Client: The target is an SCP2 domain-containing protein from Acidimicrobiaceae: MGKWLSQEWIDDTKALGGDMPVRPGLGAKINYLVTDGPEGDAQYFWVVEDGRLSDAGLGELEGAELQMTMTYEDARSIQTGSLDANTAFMQGKLKVTGSDMSKLLQLLPITSSPEYRTLETKLAELTEF

The starting minibinder is: SEEDKRKLKDLLELVADSKVIYEEMIQDKLDAGEINKKEAKEWQKNHDDFLEAVIQQFLDSIN

A model of the two together, with the target as the first chain:
Amino acid sequence: MGKWLSQEWIDDTKALGGDMPVRPGLGAKINYLVTDGPEGDAQYFWVVEDGRLSDAGLGELEGAELQMTMTYEDARSIQTGSLDANTAFMQGKLKVTGSDMSKLLQLLPITSSPEYRTLETKLAELTEF
Amino acid sequence: SEEDKRKLKDLLELVADSKVIYEEMIQDKLDAGEINKKEAKEWQKNHDDFLEAVIQQFLDSIN
């Protein structure tokens, strides 16, 4: 099992996200900032191309269009499946900024899909929180 | 420009589609009793504000 926010967790995320259905033209580069964690703030990034995760890593990606910011507790709740990410966004717990915020709207078909929910469940099963 | 008008049209369609999806999500939560009417109104406002910010970001980029 990979510790959440570790390189192993990133590797698991990439393996699962690479198997998502192809959705031509749906993509974004996303930075994530998780604040107030037990080991301080954590950063990671995703690169989504044609509806699939083509890259991910720890740290900040230069040129990302979206910035997602949330507390450690909220991020953990999303990763464990107890809080839906779209619900978190509507509650103001997931803050979205960036140079092209319309990219969040393009991700909605992906994040609303049953394949994405399966991915979340499988990743949570592989992850030590 | 004509290109800017086309891009704006595409953006407005994306916004409209997203608004419908979020409206349905909020209504589902309300019907299930997971949120109350005050929370549903607040969530709808937060989403509408975000959609306006998306549109404004585009308009600023073409000025």
């Amino acid at each position: 099992m990979g510790k959440w926010l570790s390189q192993e967790w990133i590797d698991d995320t990439k393996a699962l996200g690479g198997d998502m259905p192809v959705r031509p033209g749906l993509g974004a580069k996303i930075n994530y900032l998780v604040t107030d964690g037990p080991e301080g703030d954590a950063q990671y990034f995703w690169v989504v191309e044609d509806g699939r995760l083509s890259d991910a890593g720890l740290g900040e990606l230069e040129g990302a269009e979206l910035q997602m910011t949330m507390t450690y507790e909220d991020a953990r709740s999303i990763q464990t499946g107890s809080l839906d990410a779209n619900t978190a966004f509507m509650q103001g717990k997931l803050k979205v900024t960036g140079s092209d915020m319309s990219k969040l709207l393009q991700l909605l078909p992906i994040t609303s899909s049953p394949e994405y929910r399966t991915l979340e469940t499988k990743l949570a099963e592989l992850t030590e929180f | 420009s004509e290109e800017d008008k086309r891009k704006l049209k595409d953006l407005l369609e994306l916004v409209a589609d997203s608004k419908v999806i979020y409206e349905e999500m909020i209504q589902d939560k309300l019907d299930a009793g997971e949120i109350n009417k005050k929370e549903a109104k607040e969530w709808q406002k937060n989403h509408d504000d975000f959609l306006e910010a998306v549109i404004q970001q585009f308009l600023d980029s073409i000025n």

Consultant: All structures and binding changes here are computed predictions, unconfirmed by measurement.

Client: Is A53E+V54G an upgrade over the starting binder?

Consultant: No, it's a large predicted downgrade, with no reliable pose. The binder's Val54 packs against the target's Met101 and Ser102, while Ala53 grazes Met101. Glycine removes that packing and may loosen the helix.

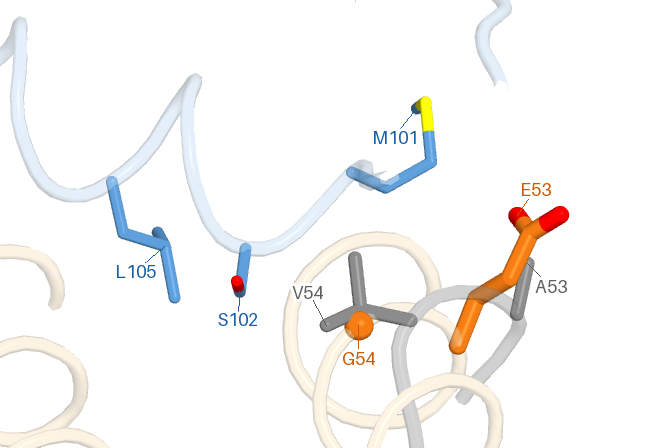
A53E+V54G beside target Met101, Ser102 and Leu105, with old side chains gray, new ones orange and target residues blue. Only one of the repeated predictions is pictured each time, with dashes for its possible hydrogen bonds; the text goes by what most predictions agree on, which may be fewer bonds.

Client: Does V15I+M25Q+F50Q strengthen the binder's hold?

Consultant: No, predicted binding gets far weaker, and placement is uncertain. Phe50 nestles among the target's Phe89, Val96, Met101, Leu104 and Leu105, an oily pocket probably unsuited to polar glutamine. The other mutations may contribute.

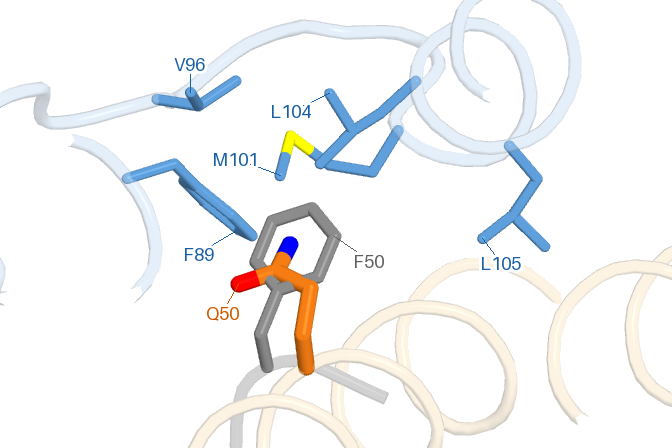
F50Q with target Phe89, Val96, Met101, Leu104 and Leu105.

Client: Suppose we swap in S18Y+Q57N. Is that an upgrade?

Consultant: No, a steep predicted downgrade, without a dependable pose. Gln57 hydrogen-bonds to the target backbone at Gly98 and Met101, and asparagine may fall short. Tyrosine could also crowd the target's Leu105, where small Ser18 sits.

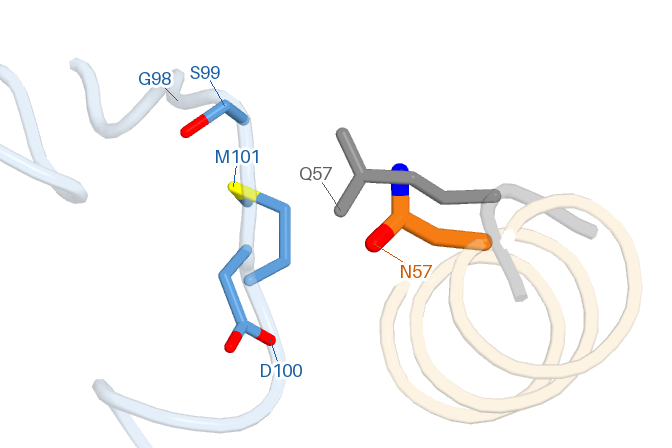
Q57N near target Gly98, Ser99, Asp100 and Met101.

Client: Should A53L+V54S bind worse than the parent sequence?

Consultant: Yes, far worse in the prediction, which settles on no trustworthy pose. As with glycine, losing Val54's nonpolar contact with the target's Met101 is a plausible cause, though position 53 changes too.

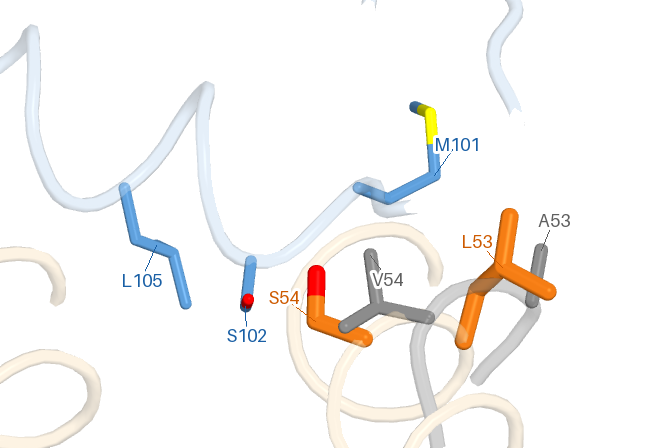
A53L+V54S beside target Met101, Ser102 and Leu105.

Client: Does M25I+W43Y+N46H lose or gain affinity?

Consultant: It gains predicted affinity and becomes the parent sequence. Tyr43 keeps tryptophan's packing and adds a hydrogen bond to the target's Gln91. His46 bonds to the target backbone at Phe89 instead of Met90, and packs against both. Ile25 makes lighter contact than methionine, while the binder's Lys29 gains a salt bridge to Asp84 and a hydrogen bond to Thr87. The added polar links may explain the gain.

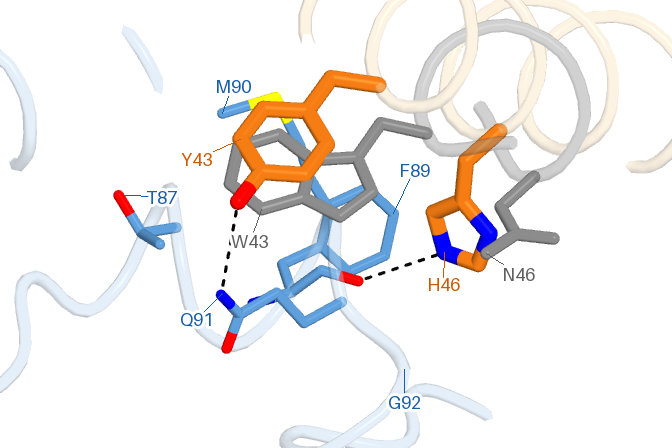
W43Y+N46H with target Thr87, Phe89, Met90 and Gln91.

Client: Is L11F+S18N an upgrade over this parent sequence?

Consultant: No, it's a large predicted downgrade. Phe11 presses on the target's Met101 and Ser102, and residue 18 moves from Leu105 to Leu108. The binder shifts, losing packing from Ile21, Tyr22 and Ile26, perhaps because the larger side chains don't fit.

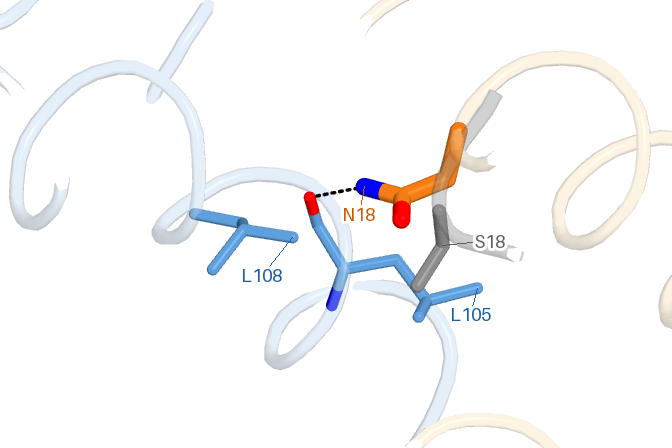
S18N with target Leu105 and Leu108.

Client: Does L8F+H47W strengthen the hold?

Consultant: Yes, predicted binding strengthens greatly, and both mutations carry forward. His47 only brushes the target's Phe89, whereas tryptophan's broad ring lies against Phe89, Met90, Leu104 and Leu108. Covering that hydrophobic patch is the likely reason, since residue 8 has no consistent target contact either way.

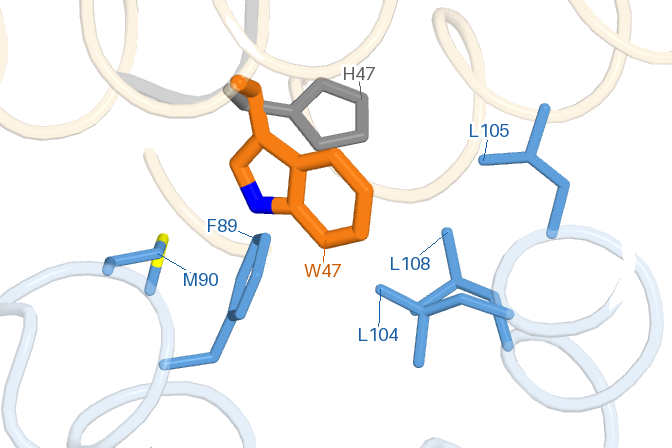
H47W with target Phe89, Met90, Leu104 and Leu108.

Client: Would swapping in I25V+I26K be an upgrade?

Consultant: No, a predicted downgrade. Lys26 gives up isoleucine's packing on the target's Met90, and smaller Val25 loses light contacts with Met90 and Leu108. Less nonpolar cover there probably costs binding.

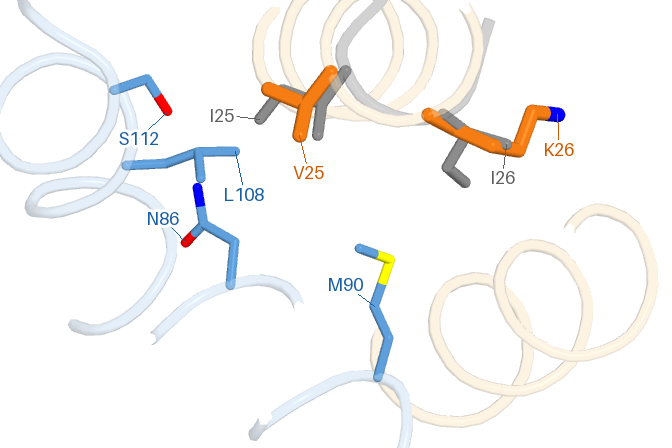
I25V+I26K near target Asn86, Met90, Leu108 and Ser112.

Client: Should Y22V+H46R bind worse?

Consultant: No, it should bind about the same, so the parent sequence stays. Residue 22 just grazes the target's Leu108 either way. Arg46 keeps contact with Met90 but loses the packing and hydrogen bond at Phe89, suggesting these are dispensable.

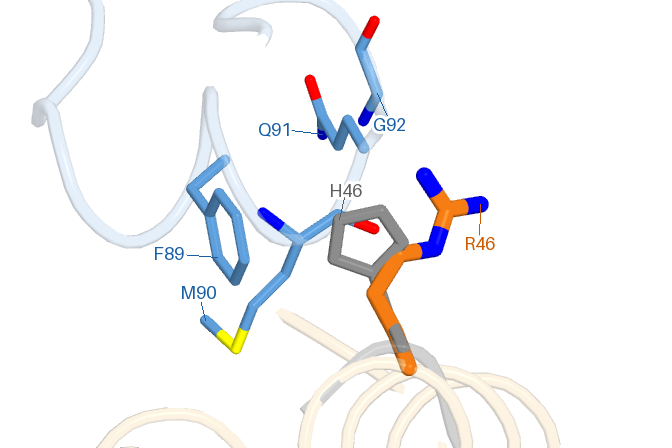
H46R beside target Phe89 and Met90.

Client: Does L14M+F50L lose or gain affinity?

Consultant: It loses a lot of predicted affinity. Met14 preserves contact with the target's Leu105 and Gln106, but Leu50 reaches only Phe89 and Leu104, abandoning Val96, Met101 and Leu105. The binder's Ser18 also leaves Leu105. Leucine is hydrophobic but seems too small for the pocket.

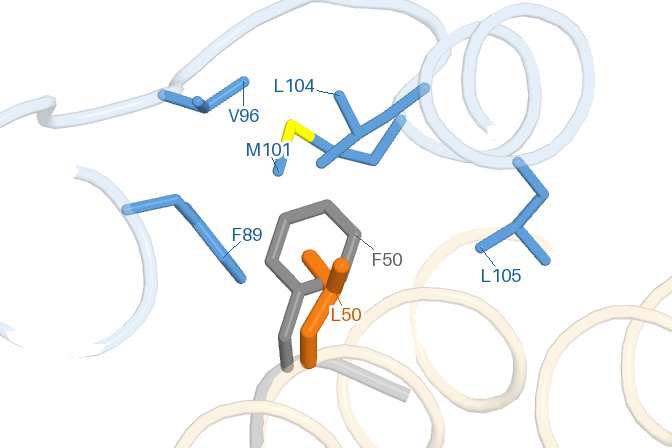
F50L with target Phe89, Val96, Met101, Leu104 and Leu105.

Client: Is H46F+Q57F an upgrade?

Consultant: No, it's a major predicted downgrade. Phe46 still packs on the target's Phe89 and Met90, but neither new ring can hydrogen-bond. Phe57 merely skims Ser99, and the binder's Phe50 loses Val96. Losing Gln57's backbone bonds is probably the greater cost.

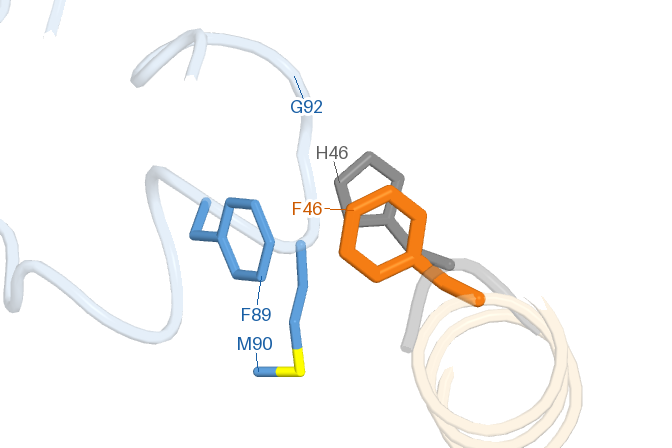
H46F beside target Phe89, Met90 and Gly92.

Client: Does H46F+V54T strengthen the hold?

Consultant: No, predicted binding gets weaker, though less drastically. Phe46 behaves as before, and Phe50 again loses the target's Val96. Threonine has valine's shape but is more polar, and keeps Ser102 while losing Met101, supporting a nonpolar preference at 54.

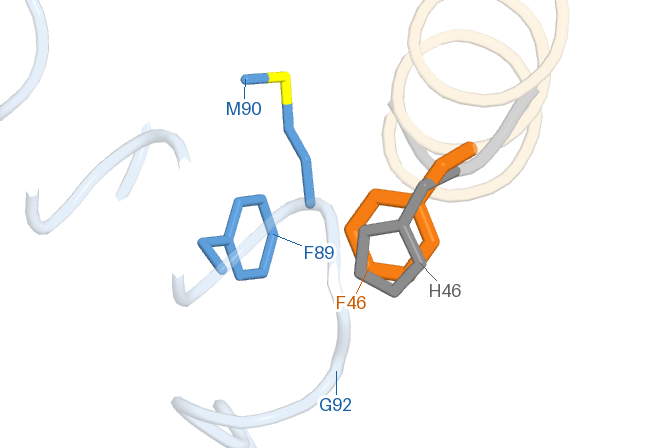
H46F with target Phe89, Met90 and Gly92.

Client: Suppose we use L14F+Y22F+I26T. Is that an upgrade?

Consultant: No, a large predicted downgrade. Phe14 retains leucine's contacts, and Phe22 gains packing on the target's Leu105 and Leu108. Smaller, polar Thr26 has only a faint hold on Met90, which may hurt, but the contacts don't fully explain such a drop.

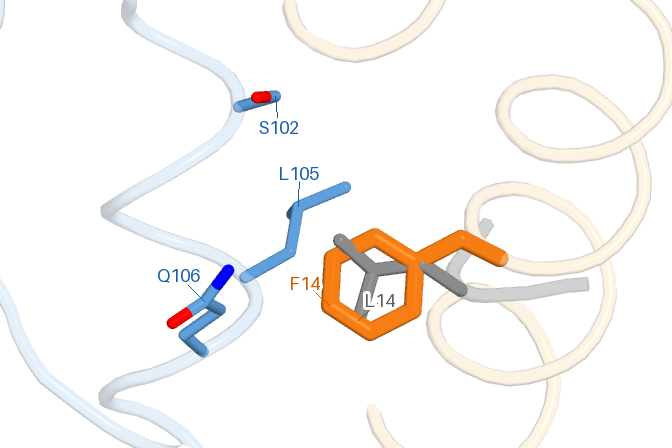
L14F near target Ser102, Leu105 and Gln106.

Client: Should I25E+I26W+Q57N bind worse?

Consultant: Yes, it's predicted to be far worse. Glu25 hydrogen-bonds to the target's Asn86 but brings negative charge near Asp84, and the binder's Lys29 loses its salt bridge. Trp26 leaves Met90, and shorter Asn57 misses glutamine's backbone bonds. Any of these could matter.

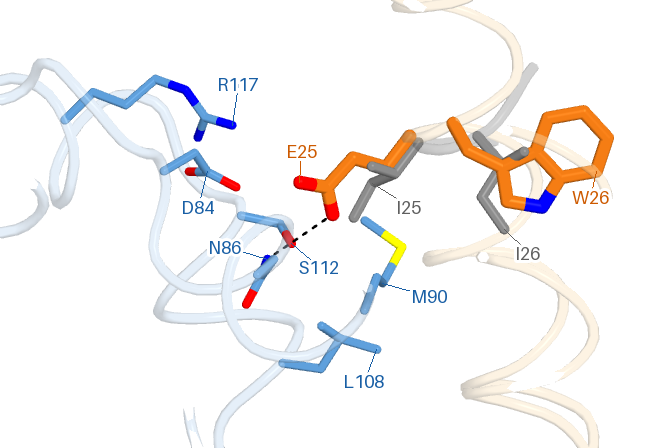
I25E+I26W near target Asp84, Asn86 and Met90.

Client: Does Y22V+L51Y lose or gain affinity?

Consultant: It gains predicted affinity, giving a new parent sequence. Val22 still only skims the target's Leu108, and Tyr51 packs on Leu105 as leucine does. The ring may cover it better, but the contacts show no clear cause.

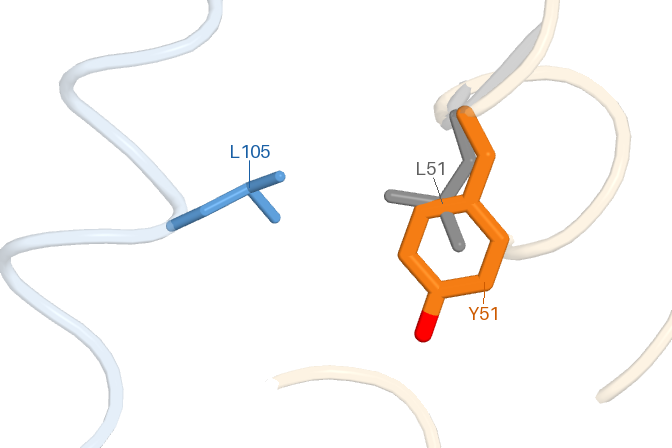
L51Y against target Leu105.

Client: Is I21M+H46V an upgrade?

Consultant: No, it's a predicted sideways move, and isn't kept. Met21 retains packing on the target's Leu108 and Pro109, and Val46 on Phe89 and Met90. The hydrogen bond from 46 disappears, as does Phe50's contact with Val96, so neither looks essential.

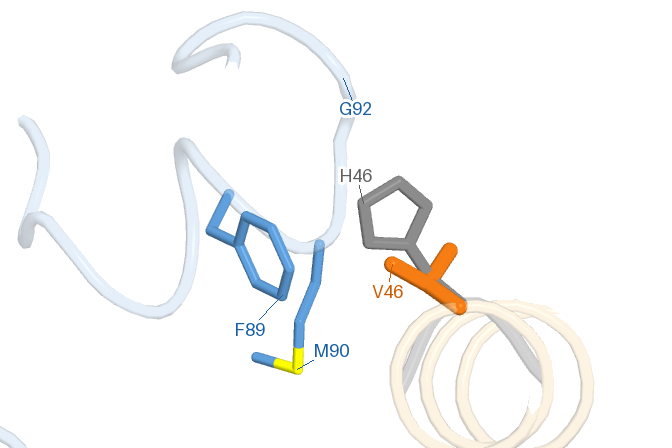
H46V beside target Phe89 and Met90.

Client: Does I25M+K29R strengthen the hold?

Consultant: No, predicted binding stays roughly level, so the parent sequence remains. Met25 packs more firmly on the target's Asn86 and Met90, without evident benefit. Arg29, positive like lysine, preserves the links to Asp84, Thr87 and Met90.

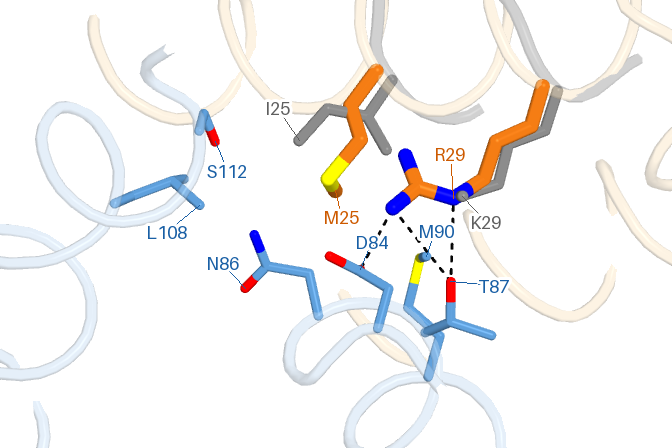
I25M+K29R with target Asp84, Asn86, Thr87 and Met90.

Client: Would swapping in L14F+I26L+F50Y be an upgrade?

Consultant: No, a predicted downgrade. All three keep their contacts, and Tyr50 adds a hydrogen bond to the target's Met101 backbone, though the binder's Ile21 loses Leu108. Burying a hydroxyl may be costly, or Phe14, present in another weaker design, may fit poorly.

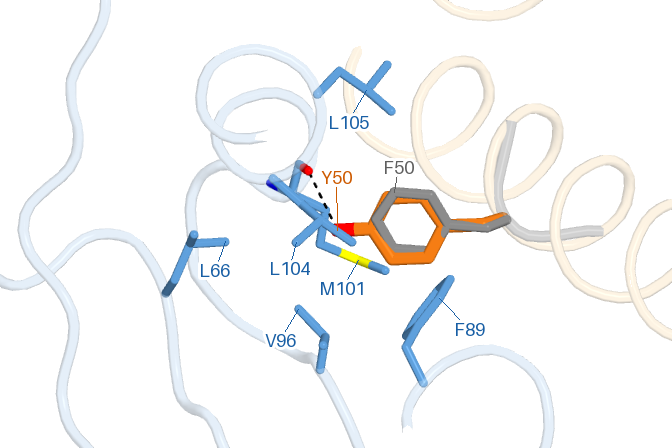
F50Y among target Phe89, Val96, Met101, Leu104 and Leu105.

Client: Which design is best overall?

Consultant: The one carrying L8F+Y22V+M25I+W43Y+N46H+H47W+L51Y, with a confidently modelled interface and far better predicted binding than the start: SEEDKRKFKDLLELVADSKVIVEEIIQDKLDAGEINKKEAKEYQKHWDDFYEAVIQQFLDSIN

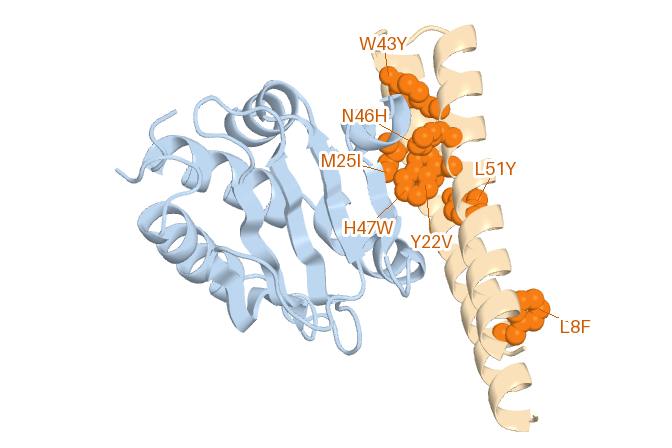
The final complex, with the target pale blue, the binder pale orange and mutated side chains as orange spheres.

Client: What does this target want from a binder?

Consultant: The predictions favor an aromatic core, with binder Phe50 and Trp47 covering the hydrophobic surface around the target's Phe89 and Leu104. Around it they favor Leu14, a small residue at 18, Tyr51, and nonpolar side chains at 21, 26 and 54. At the edges, they favor Gln57 reaching the target backbone, Tyr43 bonding to Gln91, and a positive residue at 29 facing Asp84. Position 46 accepts several side chains.

They disfavor smaller or polar residues at 50 and 54, replacing Gln57, losing position 26's contact with the target's Met90, and negative charge near Asp84. Because every design combines mutations, these individual preferences remain inferences.